# Nanobody mutations at the interface with an archaeal PqqD family protein

Target, a PqqD family protein from Archaea: MLLKREDEKIIIRRGMVGNDMDGTPLLINGRGEAYRVNDTAVSLWNMCNGITFEDLYLEVLRISSGDEDDVRKSLEKMVKQFHKISVVEMKEMGRGNGGPSADRRPGMQT

Starting nanobody (numbered sequentially along the chain): QVQLQESGGGLVQPGGSLRLSCAASGFSILFYNMYWVRQAPEKGLEWVSTITALRGTTYYKDSVKGRFTVSRDNAKNTLYLQMNSLKPEDAAQYYCAKEPFIEPASEPPTASRGQGTQVTVSS

Backbone model:
């Protein structure tokens, strides 16, 4: 069975990074909704530049001290949370619908 | 569903050792900076140690450096504090804490720490 897997979808950051008055990092989605995050979340968000989940996972695994399965599951939850708060989009690569692609929109950074 | 449960406290003599544990559930400690903090009677919270997300770099308050070691077991989702050469001034309620992660900025920050475990150093 062919897996149309997470390595065929790309994750594209949306919105911008800001800081609270006390220096706490914020991710701000396209609707202006701000979420307090940590430096790890900002770093992961910055990596979502049209990257596949598998490539993101391999990068996180390389820089972490976690078991492969635990890292994968934790990262899946994190990416789902980013999507839920609209600071990333997920697109399938090579879709045949011919419409404009969100993967051409640049992310914003501090 | 985020829960932190500290254990391993007790009564020791000066110069003794204890190992504290912090069992975490509802999140992976891999993605959060984790902290040990302590509170002596009628004192504020005092930072003791940090272990960083991902790489696990460790930092210590100067007065415990060389005596305390923070570590984690990501597979068990558990944070540890090995405390050696304990002094009377180390006596406190010890808490593990998780930094805030992905919460609406429109709401007050939510502190995440456990109930703590008591460390008593008899003089």
């Amino acid at each position: 069975m062919l897996l149309k897997r997470e390595d065929e979808k790309i994750i594209i950051r949306r919105g911008m990074v800001g800081n609270d008055m006390d220096g706490t990092p914020l991710l701000i989605n396209g609707r202006g909704e701000a979420y307090r995050v940590n430096d790890t979340a900002v770093s992961l968000w910055n990596m979502c530049n049209g990257i596949t989940f598998e490539d993101l996972y391999l990068e996180v695994l390389r820089i972490s001290s976690g078991d492969e399965d635990d890292v994968r599951k934790s990262l899946e939850k994190m990416v789902k949370q980013f999507h839920k708060i609209s600071v990333v989009e997920m697109k399938e690569m090579g879709r045949g619908n011919g419409g404009p692609s969100a993967d051409r929109r640049p992310g914003m950074q501090t | 569903q985020v829960q932190l449960q500290e254990s391993g406290g007790g009564l020791v003599q000066p110069g003794g050792s204890l190992r504290l544990s912090c069992a975490a559930s509802g999140f992976s400690i891999l993605f959060y900076n984790m902290y040990w903090v302590r509170q002596a009677p009628e004192k504020g919270l005092e930072w003791v140690s940090t272990i960083t997300a991902l790489r696990g770099t460790t930092y210590y308050k100067d007065s415990v450096k060389g005596r305390f070691t923070v570590s984690r077991d990501n597979a068990k989702n558990t944070l540890y504090l090995q405390m050696n050469s304990l002094k009377p001034e180390d006596a406190a309620q010890y808490y593990c804490a998780k930094e805030p992660f992905i919460e609406p900025a429109s709401e007050p920050p939510t502190a995440s720490r456990g109930q703590g475990t008591q460390v008593t150093v008899s003089s």

All structures and effects here are computed rather than measured, with each effect drawn from comparing the scores of predicted interfaces.

## CDR1 at the helices and CDR3 at the strands

The first mutant is F31Y in CDR1. Binder Phe31 rests against target Leu44, Ser74, Leu75 and Met78, and its backbone hydrogen-bonds to Asn38. The calculation rates the mutant about level with the starting nanobody, which remains the parent sequence for the next mutation. Tyr31 adds hydrogen bonds to target Ser74 and the Leu75 backbone, but binder Ser28 loses its bond to Ser74, so the changes may cancel.

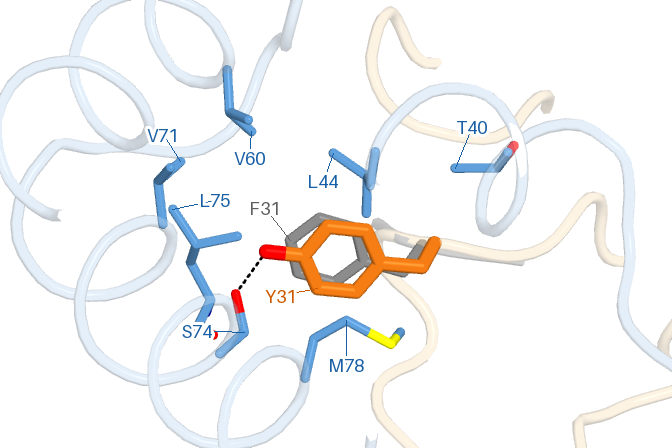
F31Y near target Leu44, Ser74, Leu75 and Met78, with the old side chain gray, the new one orange and target residues blue. Here and below, any dashes link polar atoms that lie close in one sampled model; the text follows the consensus of the predictions, so the two can differ.

P109R replaces a CDR3 proline that lies against target Arg36. This mutant is favored by the calculation and becomes the parent sequence. Arg109 forms salt bridges with target Asp20 and Asp22 and a hydrogen bond to Thr24, which probably outweigh the nearby positive charge of Arg36. Binder Phe101 also gains contacts with target Asn38 and Phe82, and binder Ile102 with target Ile85.

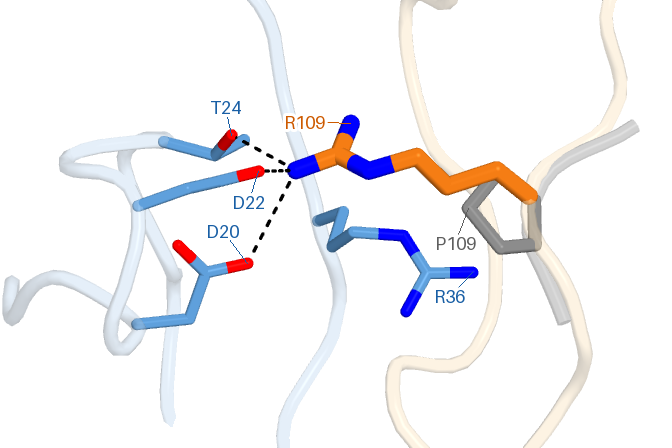
P109R with target Asp20, Asp22, Thr24 and Arg36.

## CDR2 and its neighboring loops

L54V/E103R alters two loops. In CDR2, Leu54 touches target Thr40 and Ile63 and shares a backbone hydrogen bond with Ser65. In CDR3, Glu103 holds target Arg36 through a salt bridge and a backbone hydrogen bond. The pair is far inferior by the score and is dropped. The nanobody can no longer be placed reliably. Repulsion between the new arginine and Arg36 is a plausible cause, although neither mutation is tested alone.

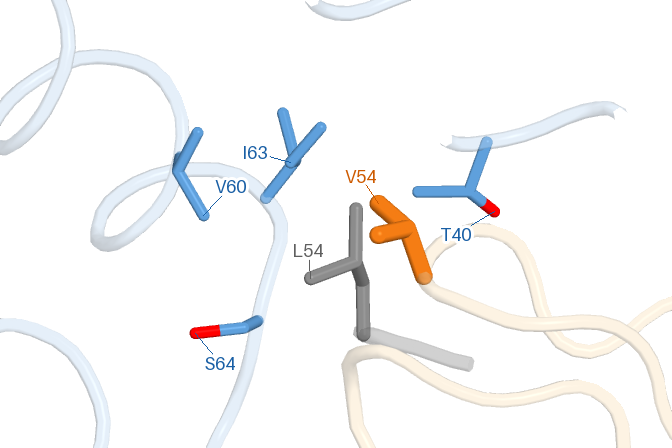
L54V with target Thr40, Val60, Ile63 and Ser64.

S28T adds a methyl group to the CDR1 serine that hydrogen-bonds to target Ser74. The score is essentially unchanged, and the parent sequence stays. Thr28 only grazes Ser74, suggesting that this bond contributes little.

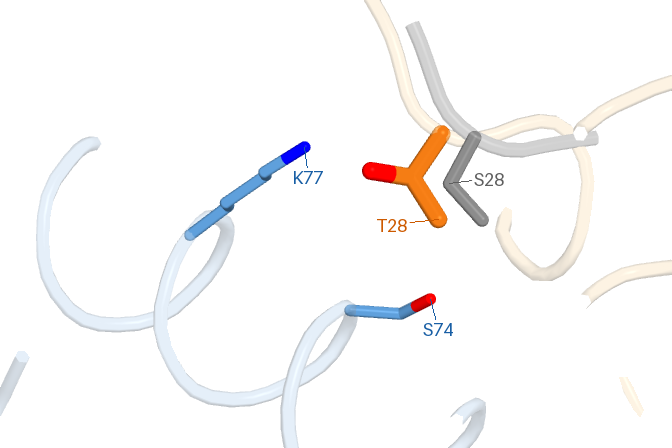
S28T with target Ser74 and Lys77.

R55E reverses the charge of a CDR2 residue that leans on target Ile63 and shares a backbone hydrogen bond with it. The calculation disfavors the mutation, so Arg55 stays. Glu55 makes only glancing contact with target Ile63, Ser64 and Ser65, while binder Phe101 loses its backbone bond to target Asn38 and its packing against Phe82. Loosening at both sites may explain the result.

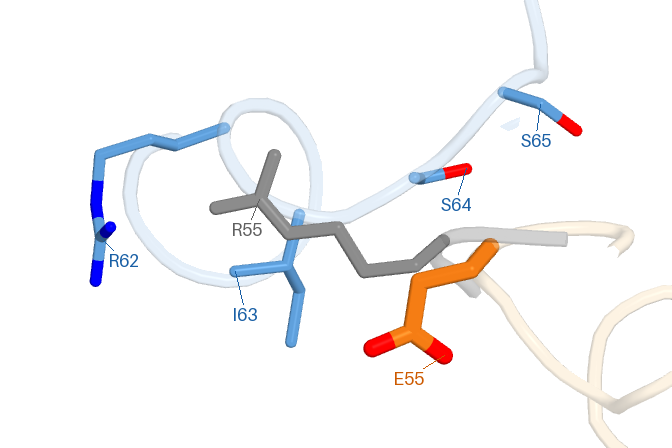
R55E with target Arg62, Ile63, Ser64 and Ser65.

S28T/A53G revisits the serine bonded to target Ser74 and trims a CDR2 alanine that touches target Thr40. Superior by the score, this mutant becomes the parent sequence. Both new residues make only faint contact. Around them the packing rearranges: binder Leu30 trades target Val71 for Ser64, and binder Phe101 reaches Thr40. Since S28T alone is neutral, the glycine probably matters, by itself or with Thr28, perhaps by letting the loops settle differently.

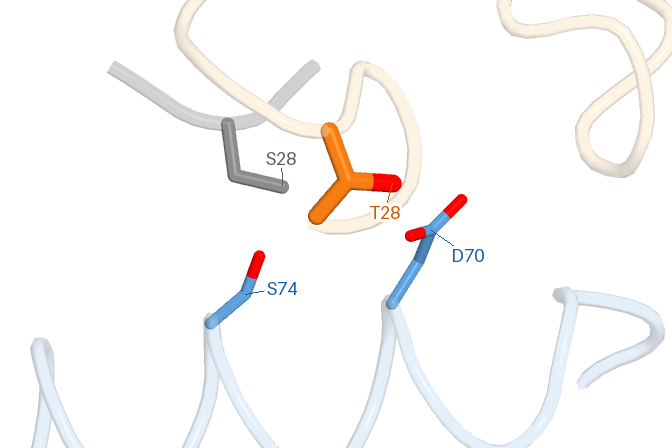
S28T with target Asp70 and Ser74.

## The Met78 patch, the Arg36 strand and the rim

Y32G/E103P removes a CDR1 ring that lies on target Met78, along with the glutamate paired with target Arg36. It is strongly disfavored by the calculation and is discarded. The nanobody shifts, leaving Pro103 against target Ala41 and Met78 and Gly32 scarcely in reach of Asn38. Proline has neither a negative charge nor a backbone NH, so the lost pairing with Arg36 is a likely cause, though Gly32 may contribute.

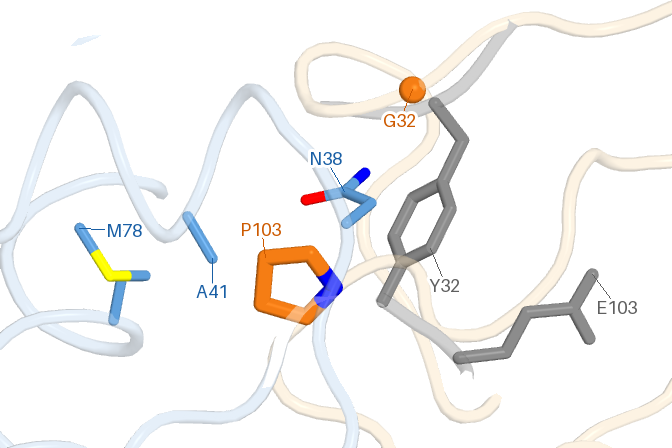
Y32G/E103P with target Asn38, Ala41 and Met78, the old binder laid onto the new pose.

In G26Y/E107Y, Gly26 of CDR1 has no steady target contact, and Glu107 of CDR3 bonds to target Arg36 through its backbone. The calculation has no real preference, and neither mutation is kept. Tyr26 finds no partner, and Tyr107 retains the backbone bond, which appears not to need an acidic side chain. Binder Pro104 loses its own backbone bond to Arg36.

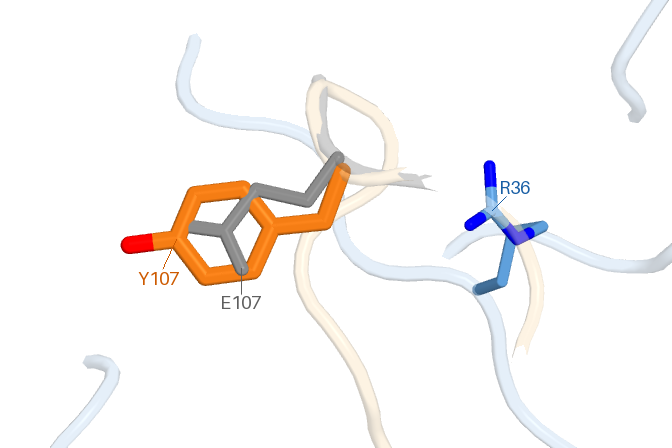
E107Y with target Arg36.

R55S/A111L changes a CDR2 and a CDR3 residue, neither of which steadily touches the target in the current parent sequence. The calculation favors the pair, and both are carried forward. The new residues also lack steady contacts. The backbone of binder Leu54 gains a hydrogen bond to target Thr40, while binder Asn74 and Phe101 lose hydrogen bonds. These contacts do not explain the gain.

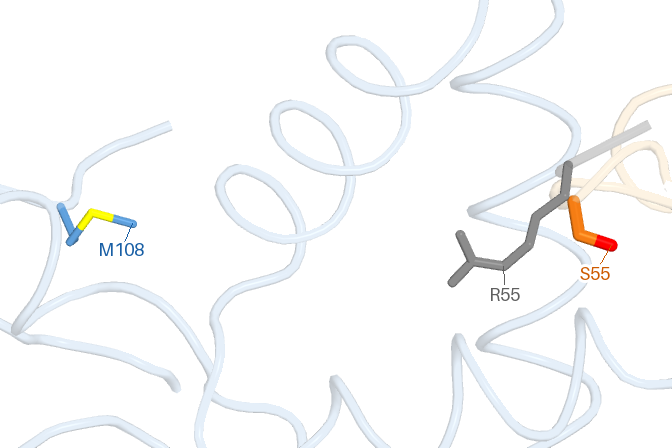
R55S with target Met108.

G26E/N33R puts charges into CDR1, where Gly26 just brushes target Lys77 and Asn33 does the same to Asn38. The mutant is inferior by the score and is set aside. Glu26 lies near target Lys77 and Arg33 near Asp39, but neither forms a salt bridge. Poorly paired charges may cost more than binder Phe31 and Phe101 recover through new backbone hydrogen bonds.

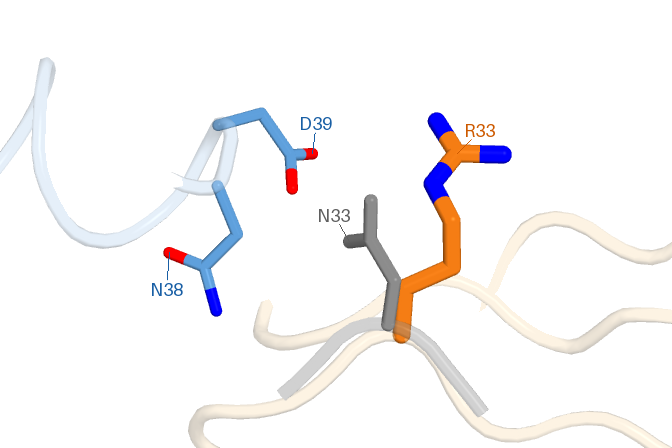
N33R with target Asn38 and Asp39.

## CDR3 along the target strands

R109P/L111A restores two starting residues. In the parent sequence, Arg109 forms a salt bridge with target Asp22, bonds to Thr24 and lies against Arg36, whereas Leu111 has no steady contact. The reversion is disfavored by the calculation and is not adopted. Pro109 keeps only the Arg36 contact, and Ala111 makes none. This fits the earlier gain from P109R alone, though position 111 could play a part.

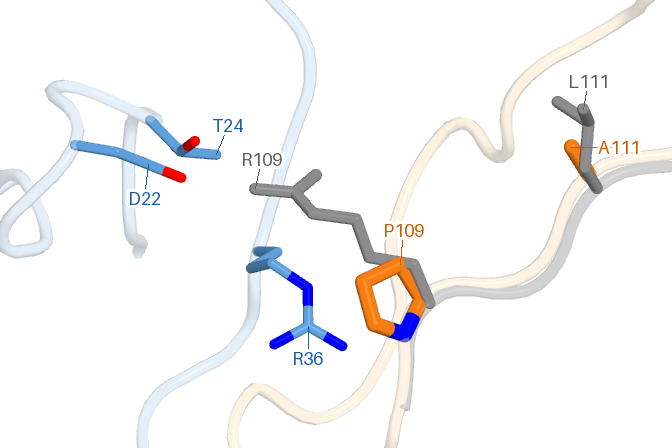
R109P/L111A with target Asp22, Thr24 and Arg36.

N33Q/R109E lengthens the residue that skims target Asn38 and reverses the charge facing target Asp22. By the score it is inferior, so the parent sequence stands. Gln33 has no steady contact. Glu109 gains a salt bridge to target Arg36, but gives up Asp22 and Thr24 and sits near negatively charged Asp20. That exchange seems unfavorable, although its effect cannot be separated from N33Q.

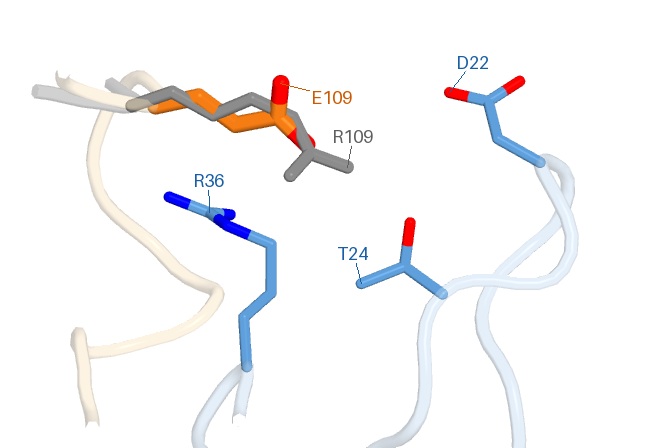
R109E with target Asp22, Thr24 and Arg36.

S106N changes a CDR3 serine with no lasting target contact. The result is a near tie, and Ser106 stays. Asn106 likewise has no partner, which probably explains the indifference, even though binder Glu103 loses some packing against target Arg36.

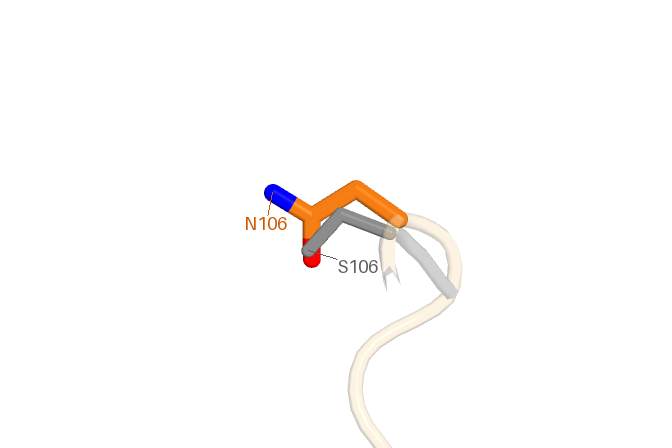
S106N, with no target residue close enough to be drawn.

## The helical face around Asn38 and Met78

F101N/P104I changes two CDR3 residues. Phe101 nestles among target Thr40, Ala41, Leu44, Met78 and Phe82, and Pro104 lies on target Tyr35. The calculation disfavors this mutant, and it is dropped. Ile104 still touches Tyr35, while Asn101 hydrogen-bonds to target Asn38 and keeps only Met78 of the ring's partners. The polar bonds probably fail to repay the lost hydrophobic packing, though losing the rigid proline may also matter.

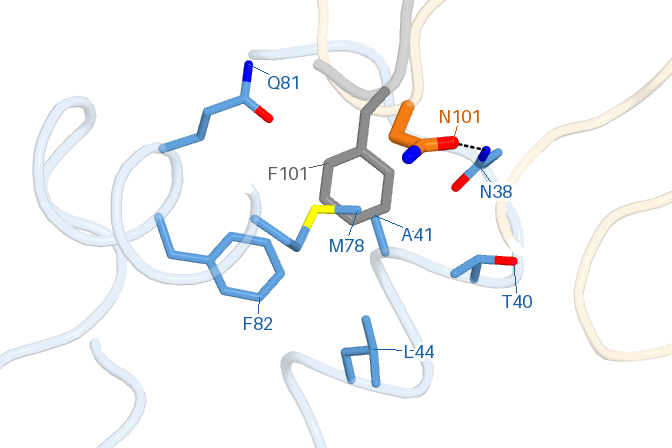
F101N with target Asn38, Ala41, Leu44, Met78 and Phe82.

Y32N swaps the CDR1 tyrosine resting on target Met78 for a small polar residue. The mutant is superior by the score and becomes the parent sequence. Asn32 only grazes target Asn38, and binder Phe31 and Phe101 both lose some packing. The ring appears dispensable, but the contacts do not show why replacing it helps.

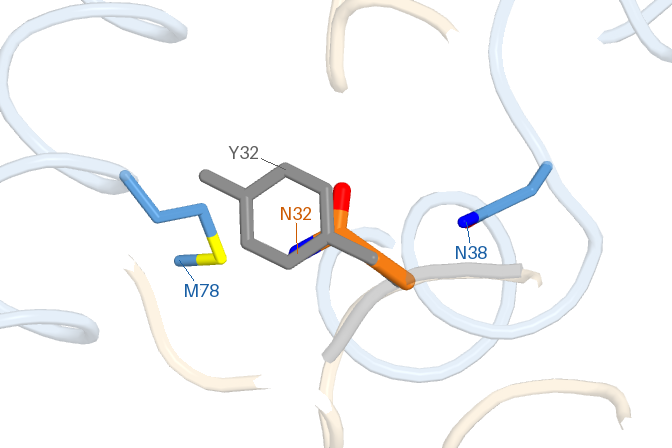
Y32N with target Asn38 and Met78.

N32K/R109Q adds a charge at the position grazing target Asn38 and removes the arginine that engages target Asp22 and Thr24. The calculation disfavors it by a wide margin, and neither mutation is kept. Lys32 remains at the fringe of Asn38, Gln109 touches only target Arg36, and binder Phe101 loses target Phe82. The missing salt bridge probably contributes, and the lysine may add to the cost.

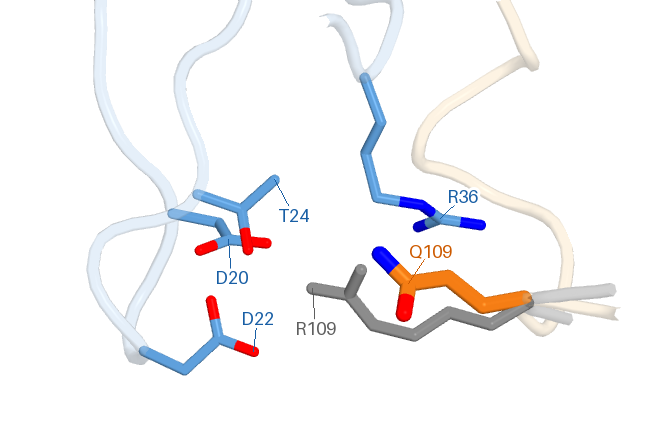
R109Q with target Asp20, Asp22, Thr24 and Arg36.

## The interface as a whole

The best design carries S28T/Y32N/A53G/R55S/P109R/A111L. It is far superior to the starting nanobody by the score, and its interface is predicted with confidence.

Final sequence: QVQLQESGGGLVQPGGSLRLSCAASGFTILFNNMYWVRQAPEKGLEWVSTITGLSGTTYYKDSVKGRFTVSRDNAKNTLYLQMNSLKPEDAAQYYCAKEPFIEPASEPRTLSRGQGTQVTVSS

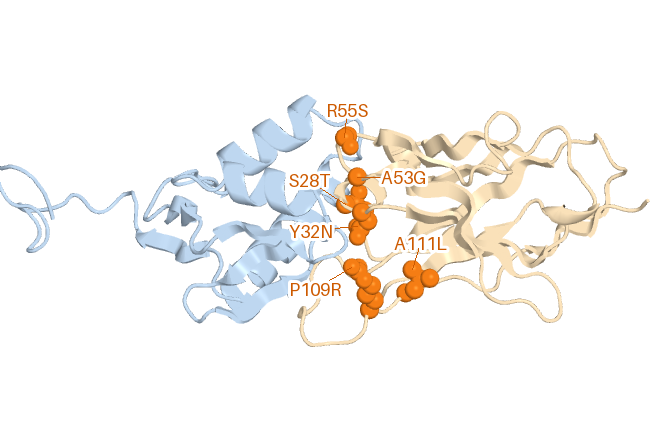
The final complex, with the target pale blue, the binder pale orange and side chains that differ from the start as orange spheres.

The predictions favor a binder that covers the target's helices with hydrophobic side chains. Binder Phe31 sits against target Leu44, Val60 and Leu75, and tyrosine serves about as well there. Binder Leu54 covers target Thr40 and Leu44, while binder Phe101 and Ile102 together cover Met78, Phe82 and Ile85. Beside this core, the favored residues are small: asparagine at binder position 32 and, in combination with Thr28, glycine at 53. Ser55 and Leu111 are favored as a pair, for no evident structural reason.

Along the strands, the predictions favor a CDR3 backbone that hydrogen-bonds to target Ala34 and Arg36, with matching charges alongside: binder Glu103 for target Arg36, and binder Arg109 for target Asp22 and nearby Thr24. Binder positions 106 and 107 appear tolerant of change.

The calculation argues against glutamate at 55. Every mutant that replaces Phe101, Glu103 or Arg109, or puts a positive charge at 32 or 33, is also disfavored, although that evidence comes from paired mutations.